The target is the tail terminator from Caudoviricetes.

Target sequence: MTVSTIATGIAILQPHYPGVGIGTRFPNDPDPAVPRPDRFIRLSRAGGDRDPALDHPRIIVEFLDIDEVRGELDCYRGYDILAAAGGGGPYAGAWVTGWEGNTIAQFDDPDLPSHTRWQFSGHLHILTRS

Starting minibinder sequence: SNVPNLSLKEILEMAEELLEMVKETPPEEIMEGGLVIELNNIVSHLAKKGYVSIELWRWAFAKAMSGDGTKEEYIEIIEETIKQLKENS

Structure prediction before any mutation:
């Protein structure tokens, strides 16, 4: 309860992507609020309540971008940043001990045709101090 | 990425090679590996440039997401992709 996997992931990534939105929701077409960004990093928890690996939560990281090359490069870089986060912290109140990443792939969504979507998933290894 | 940097001729060749690969793949293996992801990447690129319909892209995407497409469905999607690409290029 004192540690959010998503908040930890955001805290790891955000310093390397200044000015880029990072969050759990690609912004809806907000009425007068924030227009849809050209570049956004979306994190989600993979797996449901039945995932027993609280120490190794699985996340999905999506790099949404109208610029195909930038989106791809952002994704490769983001993977490497997570891989390098081990032995570091605190990130939103958590210490990170490692990363086990899965395959990077492009998988564009026809409901968002303006953007490429480069993504990976992986297990973020987290310790917390209470 | 490979697809965004390819000419239309190269993309057509890639699609035709994918078609032959799918035809040679046993039905039970279609769901494995990158075939369905690669198909979605080809179709999405062409749809964004107006060479194939968004409905065709939605079909390819839905099958890649669900994983329940038959070999015949993937062949049909690829054949339709090739047809539309030839018609619109």
């Amino acid at each position: 309860m004192t540690v959010s996997t998503i908040a930890t992931g955001i805290a790891i990534l955000q310093p390397h992507y200044p000015g880029v939105g990072i969050g759990t929701r690609f912004p809806n077409d907000p009425d007068p609020a924030v227009p849809r960004p050209d570049r956004f990093i979306r994190l989600s928890r993979a797996g449901g309540d039945r995932d027993p690996a609280l120490d190794h939560p699985r996340i999905i990281v999506e790099f949404l971008d109208i610029d195909e090359v930038r989106g791809e490069l952002d994704c490769y870089r983001g993977y490497d940043i997570l891989a390098a986060a081990g032995g570091g912290g605190p990130y939103a109140g958590a210490w990170v001990t490692g990363w086990e990443g899965n395959t990077i792939a492009q998988f564009d969504d026809p409901d968002l045709p303006s953007h490429t979507r480069w993504q990976f998933s992986g297990h973020l290894h987290i310790l917390t101090r209470s | 990425s490979n697809v965004p940097n390819l000419s239309l001729k190269e993309i057509l060749e890639m699609a035709e090679e994918l078609l032959e690969m799918v035809k040679e793949t046993p039905p039970e293996e279609i769901m494995e590996g990158g075939l369905v992801i690669e198909l979605n990447n080809i179709v999405s690129h062409l749809a964004k440039k107006g060479y194939v319909s968004i409905e065709l892209w939605r079909w390819a995407f839905a099958k890649a997401m669900s994983g329940d497409g038959t070999k015949e469905e993937y062949i049909e999607i690829i054949e339709e992709t090739i047809k539309q690409l030839k018609e619109n290029s």

All structures and binding outcomes described here are computed predictions, not measurements.

## Step 1

P4I+N40Y+N41H is predicted to diminish binding relative to the starting design. Originally, binder loop residue P4 rests against target E68, while N40 and N41 in helix 2 hydrogen-bond to the target backbone at D108 and Q106, respectively. Bulky rings may be unable to reproduce the bonds of these small amides, but the variant cannot be placed reliably on the target.

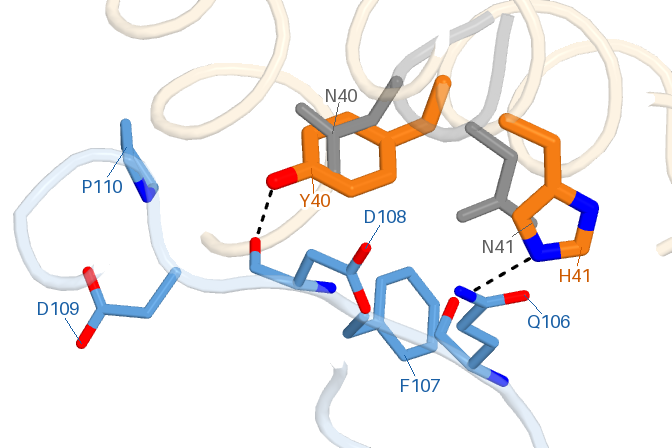
Binder changes N40Y+N41H are shown near target Q106, F107 and D108, with old side chains in gray, new ones in orange and target residues in blue. Only one of the repeated predictions is pictured each time, with dashes for its possible hydrogen bonds; the text follows the consensus of the predictions, so the two can differ.

## Step 2

The calculation strongly disfavors P4E+M14R, also made on the starting design. The new glutamate could be repelled by target E68, and losing proline may loosen the binder's loop. M14, in binder helix 1, has no stable target contact to lose. With the variant's binding mode uncertain, these explanations are tentative.

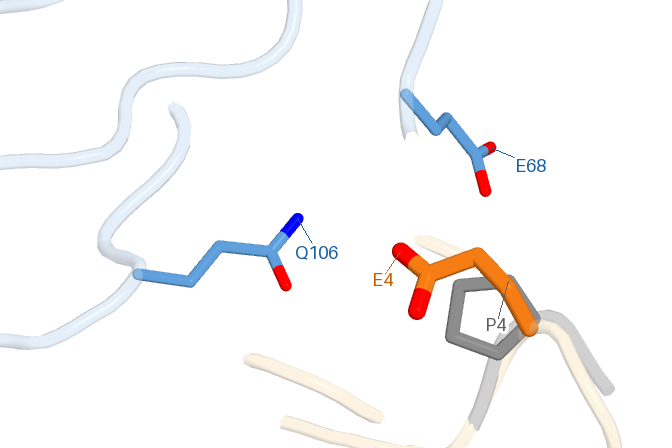
Binder change P4E is shown with target E68 and Q106.

## Step 3

S44M+W57L+R58H is expected to hurt considerably. In the starting binder, S44 of helix 2 only grazes target D108. In helix 3, W57 covers target loop residues D108 to P110 and P113, and binder R58 lies against target P110 and forms a salt bridge with D111. The variant has no dependable placement, plausibly because leucine offers less surface and histidine is mostly uncharged.

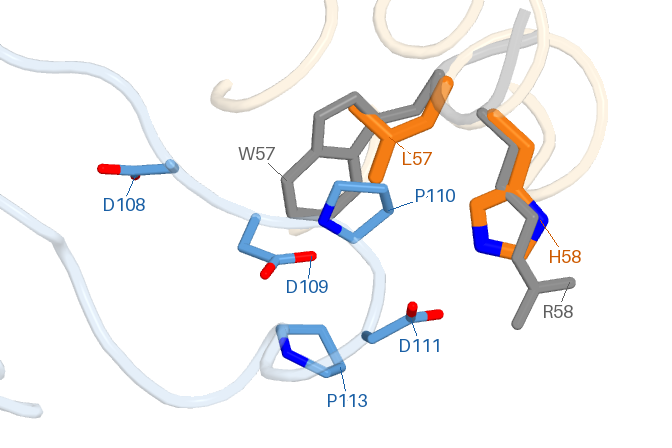
Binder changes W57L+R58H are shown beside target D108 to D111 and P113.

## Step 4

E32N+A60F is predicted to boost binding, and this variant becomes the best design so far. In binder helix 3, F60 reaches target F107, which alanine does not, while loop position 32 makes no lasting contact before or after. The added aromatic packing is the likelier cause, although neither change is tested alone.

The surrounding interface also shifts. Binder V36 now meets target F107, binder F61 reaches target R117, and the hydrogen bond from binder N40 moves from the target backbone at D108 to Q106. Binder N41 loses its bond to Q106, and binder W57 leaves target D109.

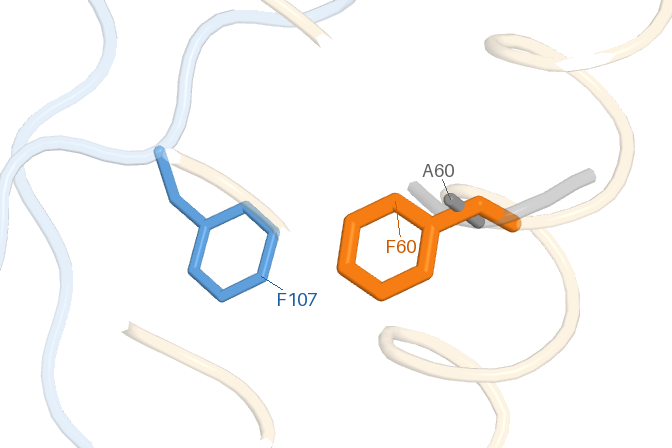
Binder change A60F is shown with target F107.

## Step 5

Compared with the best design so far, F60Y+F61M is heavily disfavored by the calculation. Both binder phenylalanines touch target F107, and F61 also spans target D108 to P110 and R117. Flexible methionine may fill that space less well than a flat ring, and the tyrosine hydroxyl may be costly to bury. The new contacts cannot be assigned with confidence.

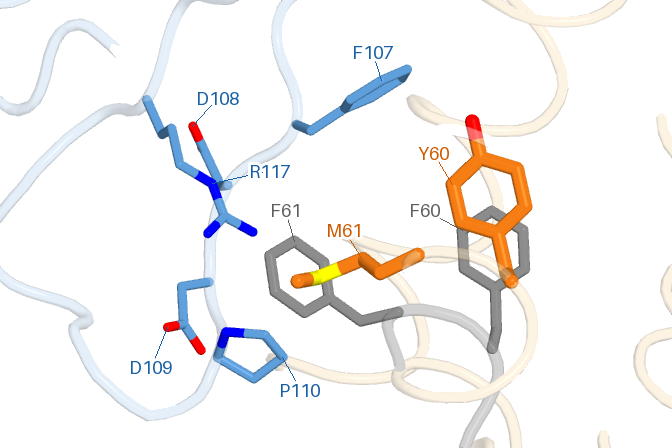
Binder changes F60Y+F61M are shown with target F107 to P110 and R117.

## Step 6

W57Y+R58L+F61N is predicted to diminish binding sharply, leaving no well-defined complex. Along binder helix 3, the changes shrink the ring lying on target D108 and P110, remove the charge paired with target D111, and replace F61 with a small polar group. Any of these could contribute.

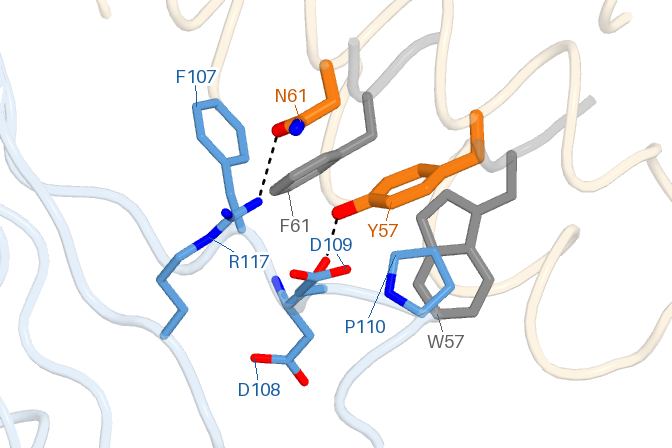
Binder changes W57Y+F61N appear alongside target F107 to P110 and R117.

## Step 7

N40L+F61R is expected to hurt badly. Leucine cannot make the side-chain hydrogen bond from binder N40 to the backbone of target Q106. Arginine at binder position 61 would bring a positive charge near target R117 in place of a nonpolar ring. Both are inferences from the earlier contacts, since the variant's position is unresolved.

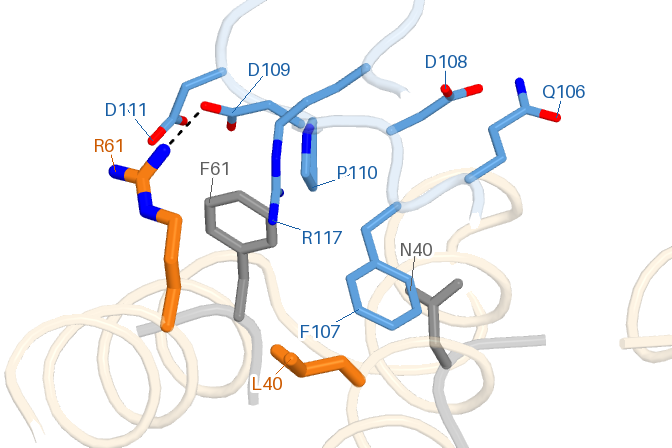
Binder changes N40L+F61R are shown with target Q106 to D111 and R117.

## Step 8

The calculation strongly disfavors I37V+W57Y+F61H. Valine shortens the helix 2 side chain that touches target A105. Binder positions 57 and 61 remain aromatic, yet no reliable arrangement emerges, which suggests that ring size and hydrophobicity may matter against the target loop.

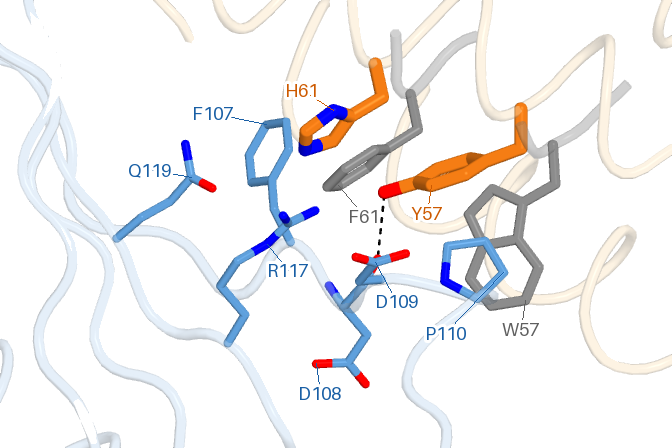
Binder changes W57Y+F61H are shown with target F107 to P110, R117 and Q119.

## Step 9

F61D+A64K is predicted to diminish binding greatly. Binder F61 and A64 both give target F107 a nonpolar surface. Charged replacements would probably be costly to bury there, and aspartate could also be repelled by target D108 and D109. How the variant would sit is unclear.

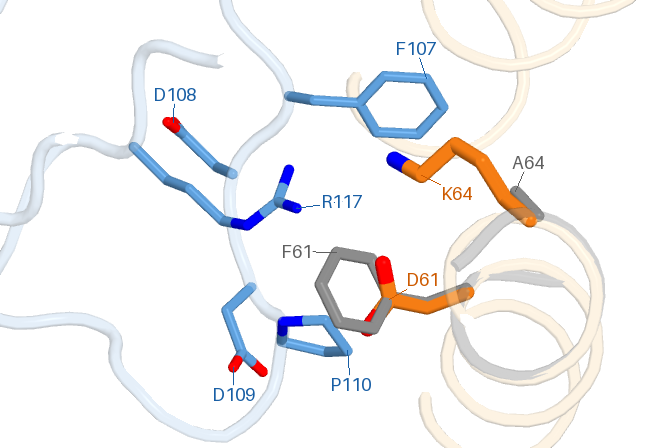
Binder changes F61D+A64K appear with target F107 to P110 and R117.

## Step 10

A62R+M65Q+L85F is expected to help, and all three changes are carried forward. In binder helix 3, R62 forms a salt bridge with target D111, where alanine has no regular contact. Binder Q65 trades methionine's packing against target R117 for glancing contact with target R42, I60, E62 and R117. Position 85 in binder helix 4 stays out of the interface, while the backbone of binder M31 gains a hydrogen bond to target R58. The new charge pair is a plausible contributor, but its effect is not isolated.

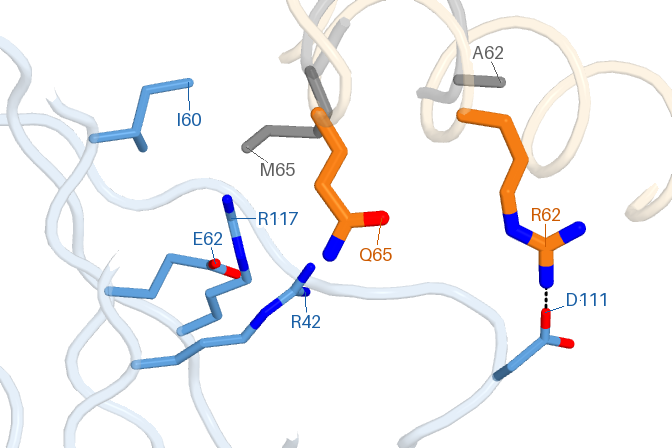
Binder changes A62R+M65Q are shown with target R42, I60, E62, D111 and R117.

## Step 11

The calculation favors K63W+Q65R, making this the best design so far. Binder R65 forms a salt bridge with E62 on a target strand, which may outweigh its closeness to the like charges of target R42 and R117. Neither lysine nor tryptophan at binder position 63 steadily engages the target. Elsewhere, binder N32 now nestles against target N102 and hydrogen-bonds to it, while binder F61 loses target D108 and binder R62 loses its bridge to D111. The gain cannot be assigned to either change alone.

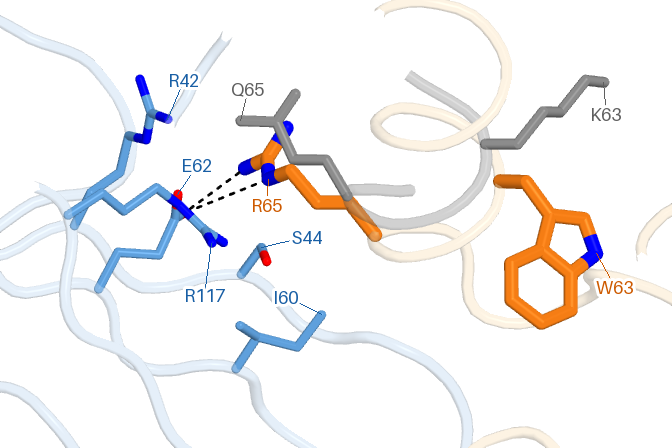
Binder changes K63W+Q65R are shown with target R42, E62 and R117.

## Step 12

N32S+V36L+F60R is expected to hurt substantially. Serine may be too short to keep the hydrogen bonds from binder N32 to target R58 and N102. Binder V36 and F60 both adjoin target F107, where leucine could crowd the ring and arginine would replace an aromatic partner with a charge. No trustworthy complex is available to separate these possibilities.

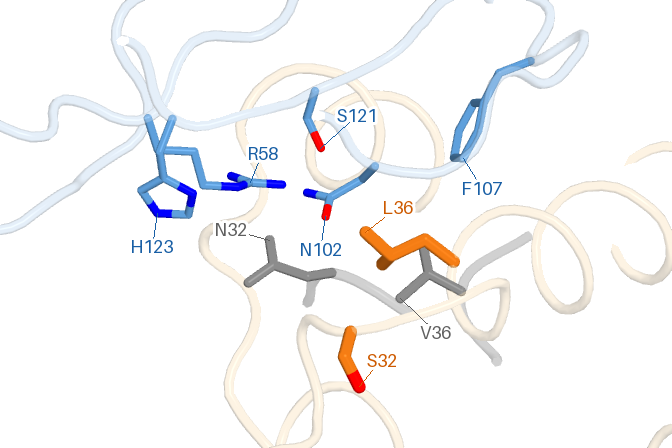
Binder changes N32S+V36L are shown with target R58, N102 and F107.

## Step 13

I37E+R65F is predicted to diminish binding markedly. Binder E37 retains isoleucine's contact with target A105 but not with T103. Binder F65 settles against target F107, R117 and Q119 but gives up the salt bridge to E62, and binder N32 loses its bonds to target R58 and N102. The new packing apparently does not make up for the lost interactions.

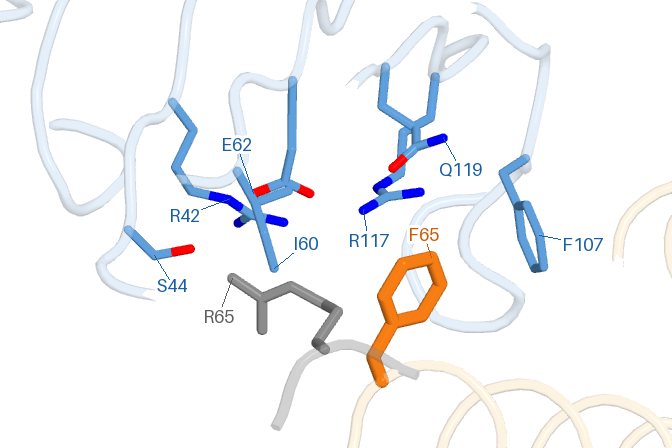
Binder change R65F is shown with target E62, F107, R117 and Q119.

## Step 14

N40L+W57F+F61T is strongly disfavored by the calculation. The binder loses the amide that bonds to the backbone of target Q106, and both of its rings against target P110 give way to smaller side chains. Reduced coverage of the target loop is a likely reason, though the new geometry is uncertain.

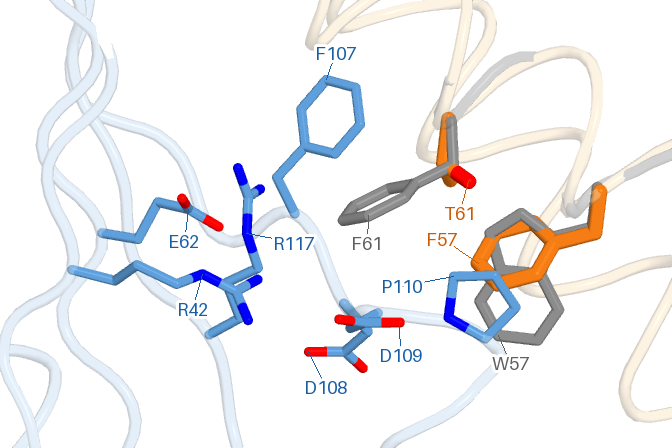
Binder changes W57F+F61T appear beside target F107 to P110 and R117.

## Step 15

W57G+F61R is expected to hurt severely, and the binder finds no convincing position. Glycine removes the side chain lying on target D108 and P110 and may destabilize binder helix 3. As in step 7, arginine at binder position 61 probably suits target F107 and R117 poorly.

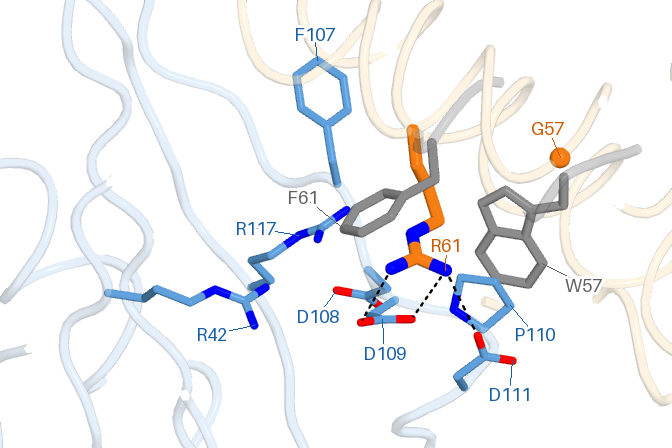
Binder changes W57G+F61R are shown with target F107 to D111 and R117.

## Step 16

V36I+W57S is predicted to diminish binding. Although larger than valine, binder I36 only brushes target F107, and binder S57 keeps contact with target P110 but not D108. Binder R65 gains a hydrogen bond to target S44, whereas binder I37 leaves target T103 and binder K48 loses its salt bridge to D108. The modelled complex thus survives without tryptophan, seemingly with a looser hold on the loop.

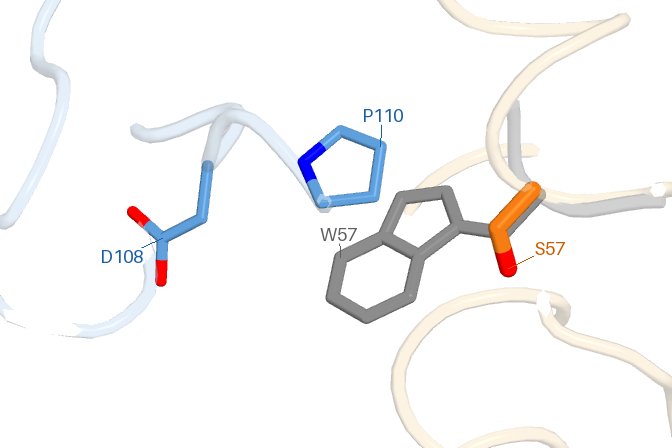
Binder change W57S is shown with target D108 and P110.

## Step 17

M31Q+R65K is expected to make little difference, so the design from step 11 is kept. Binder K65 preserves the salt bridge with target E62 and remains near target R42 and R117, suggesting that either positive side chain can serve. In the binder loop, the light touch of M31 on target R58 becomes a hydrogen bond from the Q31 backbone, with no evident net benefit.

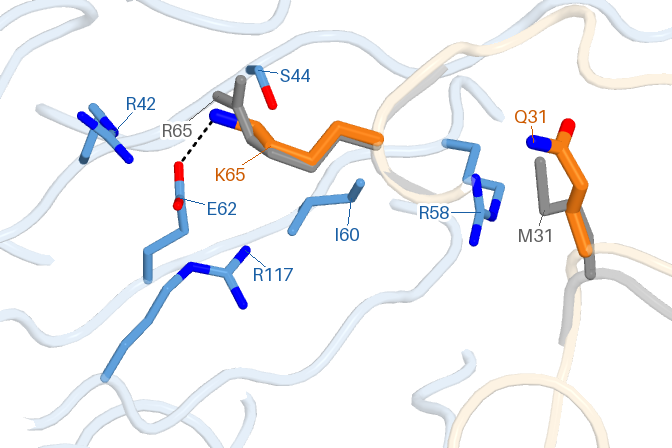
Binder changes M31Q+R65K are shown with target R42, R58, E62 and R117.

## Step 18

The calculation heavily disfavors N40W+R65F. Binder W40 still meets target F107 but lacks the hydrogen bond to Q106, and binder F65 again exchanges the bridge to target E62 for packing against F107, R117 and Q119. Binder I37 gains contact with F107 as binder V36 loses it, and binder N32 parts from target N102. As in step 13, aromatic bulk seems a poor substitute for specific polar contacts.

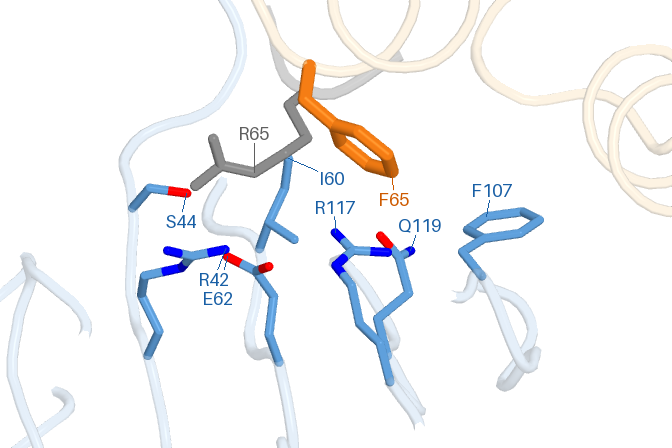
Binder change R65F appears with target R42, E62, F107, R117 and Q119.

## Resulting design and target preferences

The best design overall comes from step 11. It carries E32N+A60F+A62R+K63W+M65R+L85F and is predicted to bind far better than the starting design, with a confidently modelled interface.

Final sequence: SNVPNLSLKEILEMAEELLEMVKETPPEEIMNGGLVIELNNIVSHLAKKGYVSIELWRWFFRWARSGDGTKEEYIEIIEETIKQFKENS

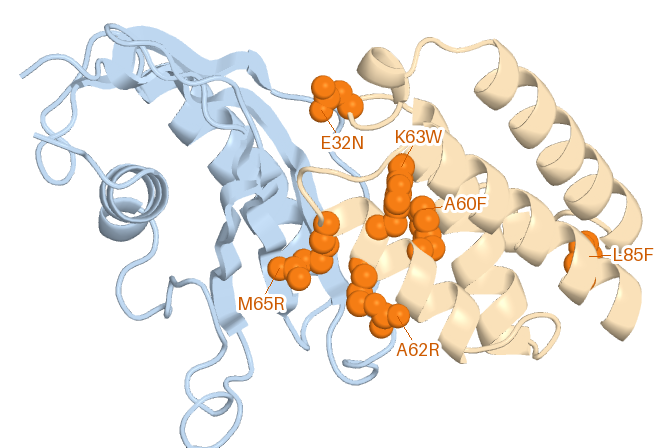
The whole final complex is shown with the target in pale blue, the binder in pale orange and the side chains that differ from the start as orange spheres.

The predictions favor a binder that surrounds target F107 with nonpolar side chains: V36 from helix 2, and F60, F61 and the small A64 from helix 3. Binder F61 and the large ring of W57 extend this surface to target P110, while the aliphatic I37 covers target T103 and A105.

Around this core, they favor polar groups with specific partners. Binder N40 offers a small amide to the backbone of target Q106, and binder N32 bonds to target R58 and N102. Positive residues at binder positions 48, 58 and 65 pair with target D108, D111 and E62, respectively, with arginine or lysine apparently acceptable at 65. Binder R62, W63 and F85 make no steady contact in the final complex, and their individual value is unknown.

The calculation disfavors variants that replace binder F61, shrink W57, put charges at positions 60 or 64, or exchange the polar groups at 40 and 65 for hydrophobic ones. Because each such change comes with others, these patterns are firmer than the verdict on any single substitution.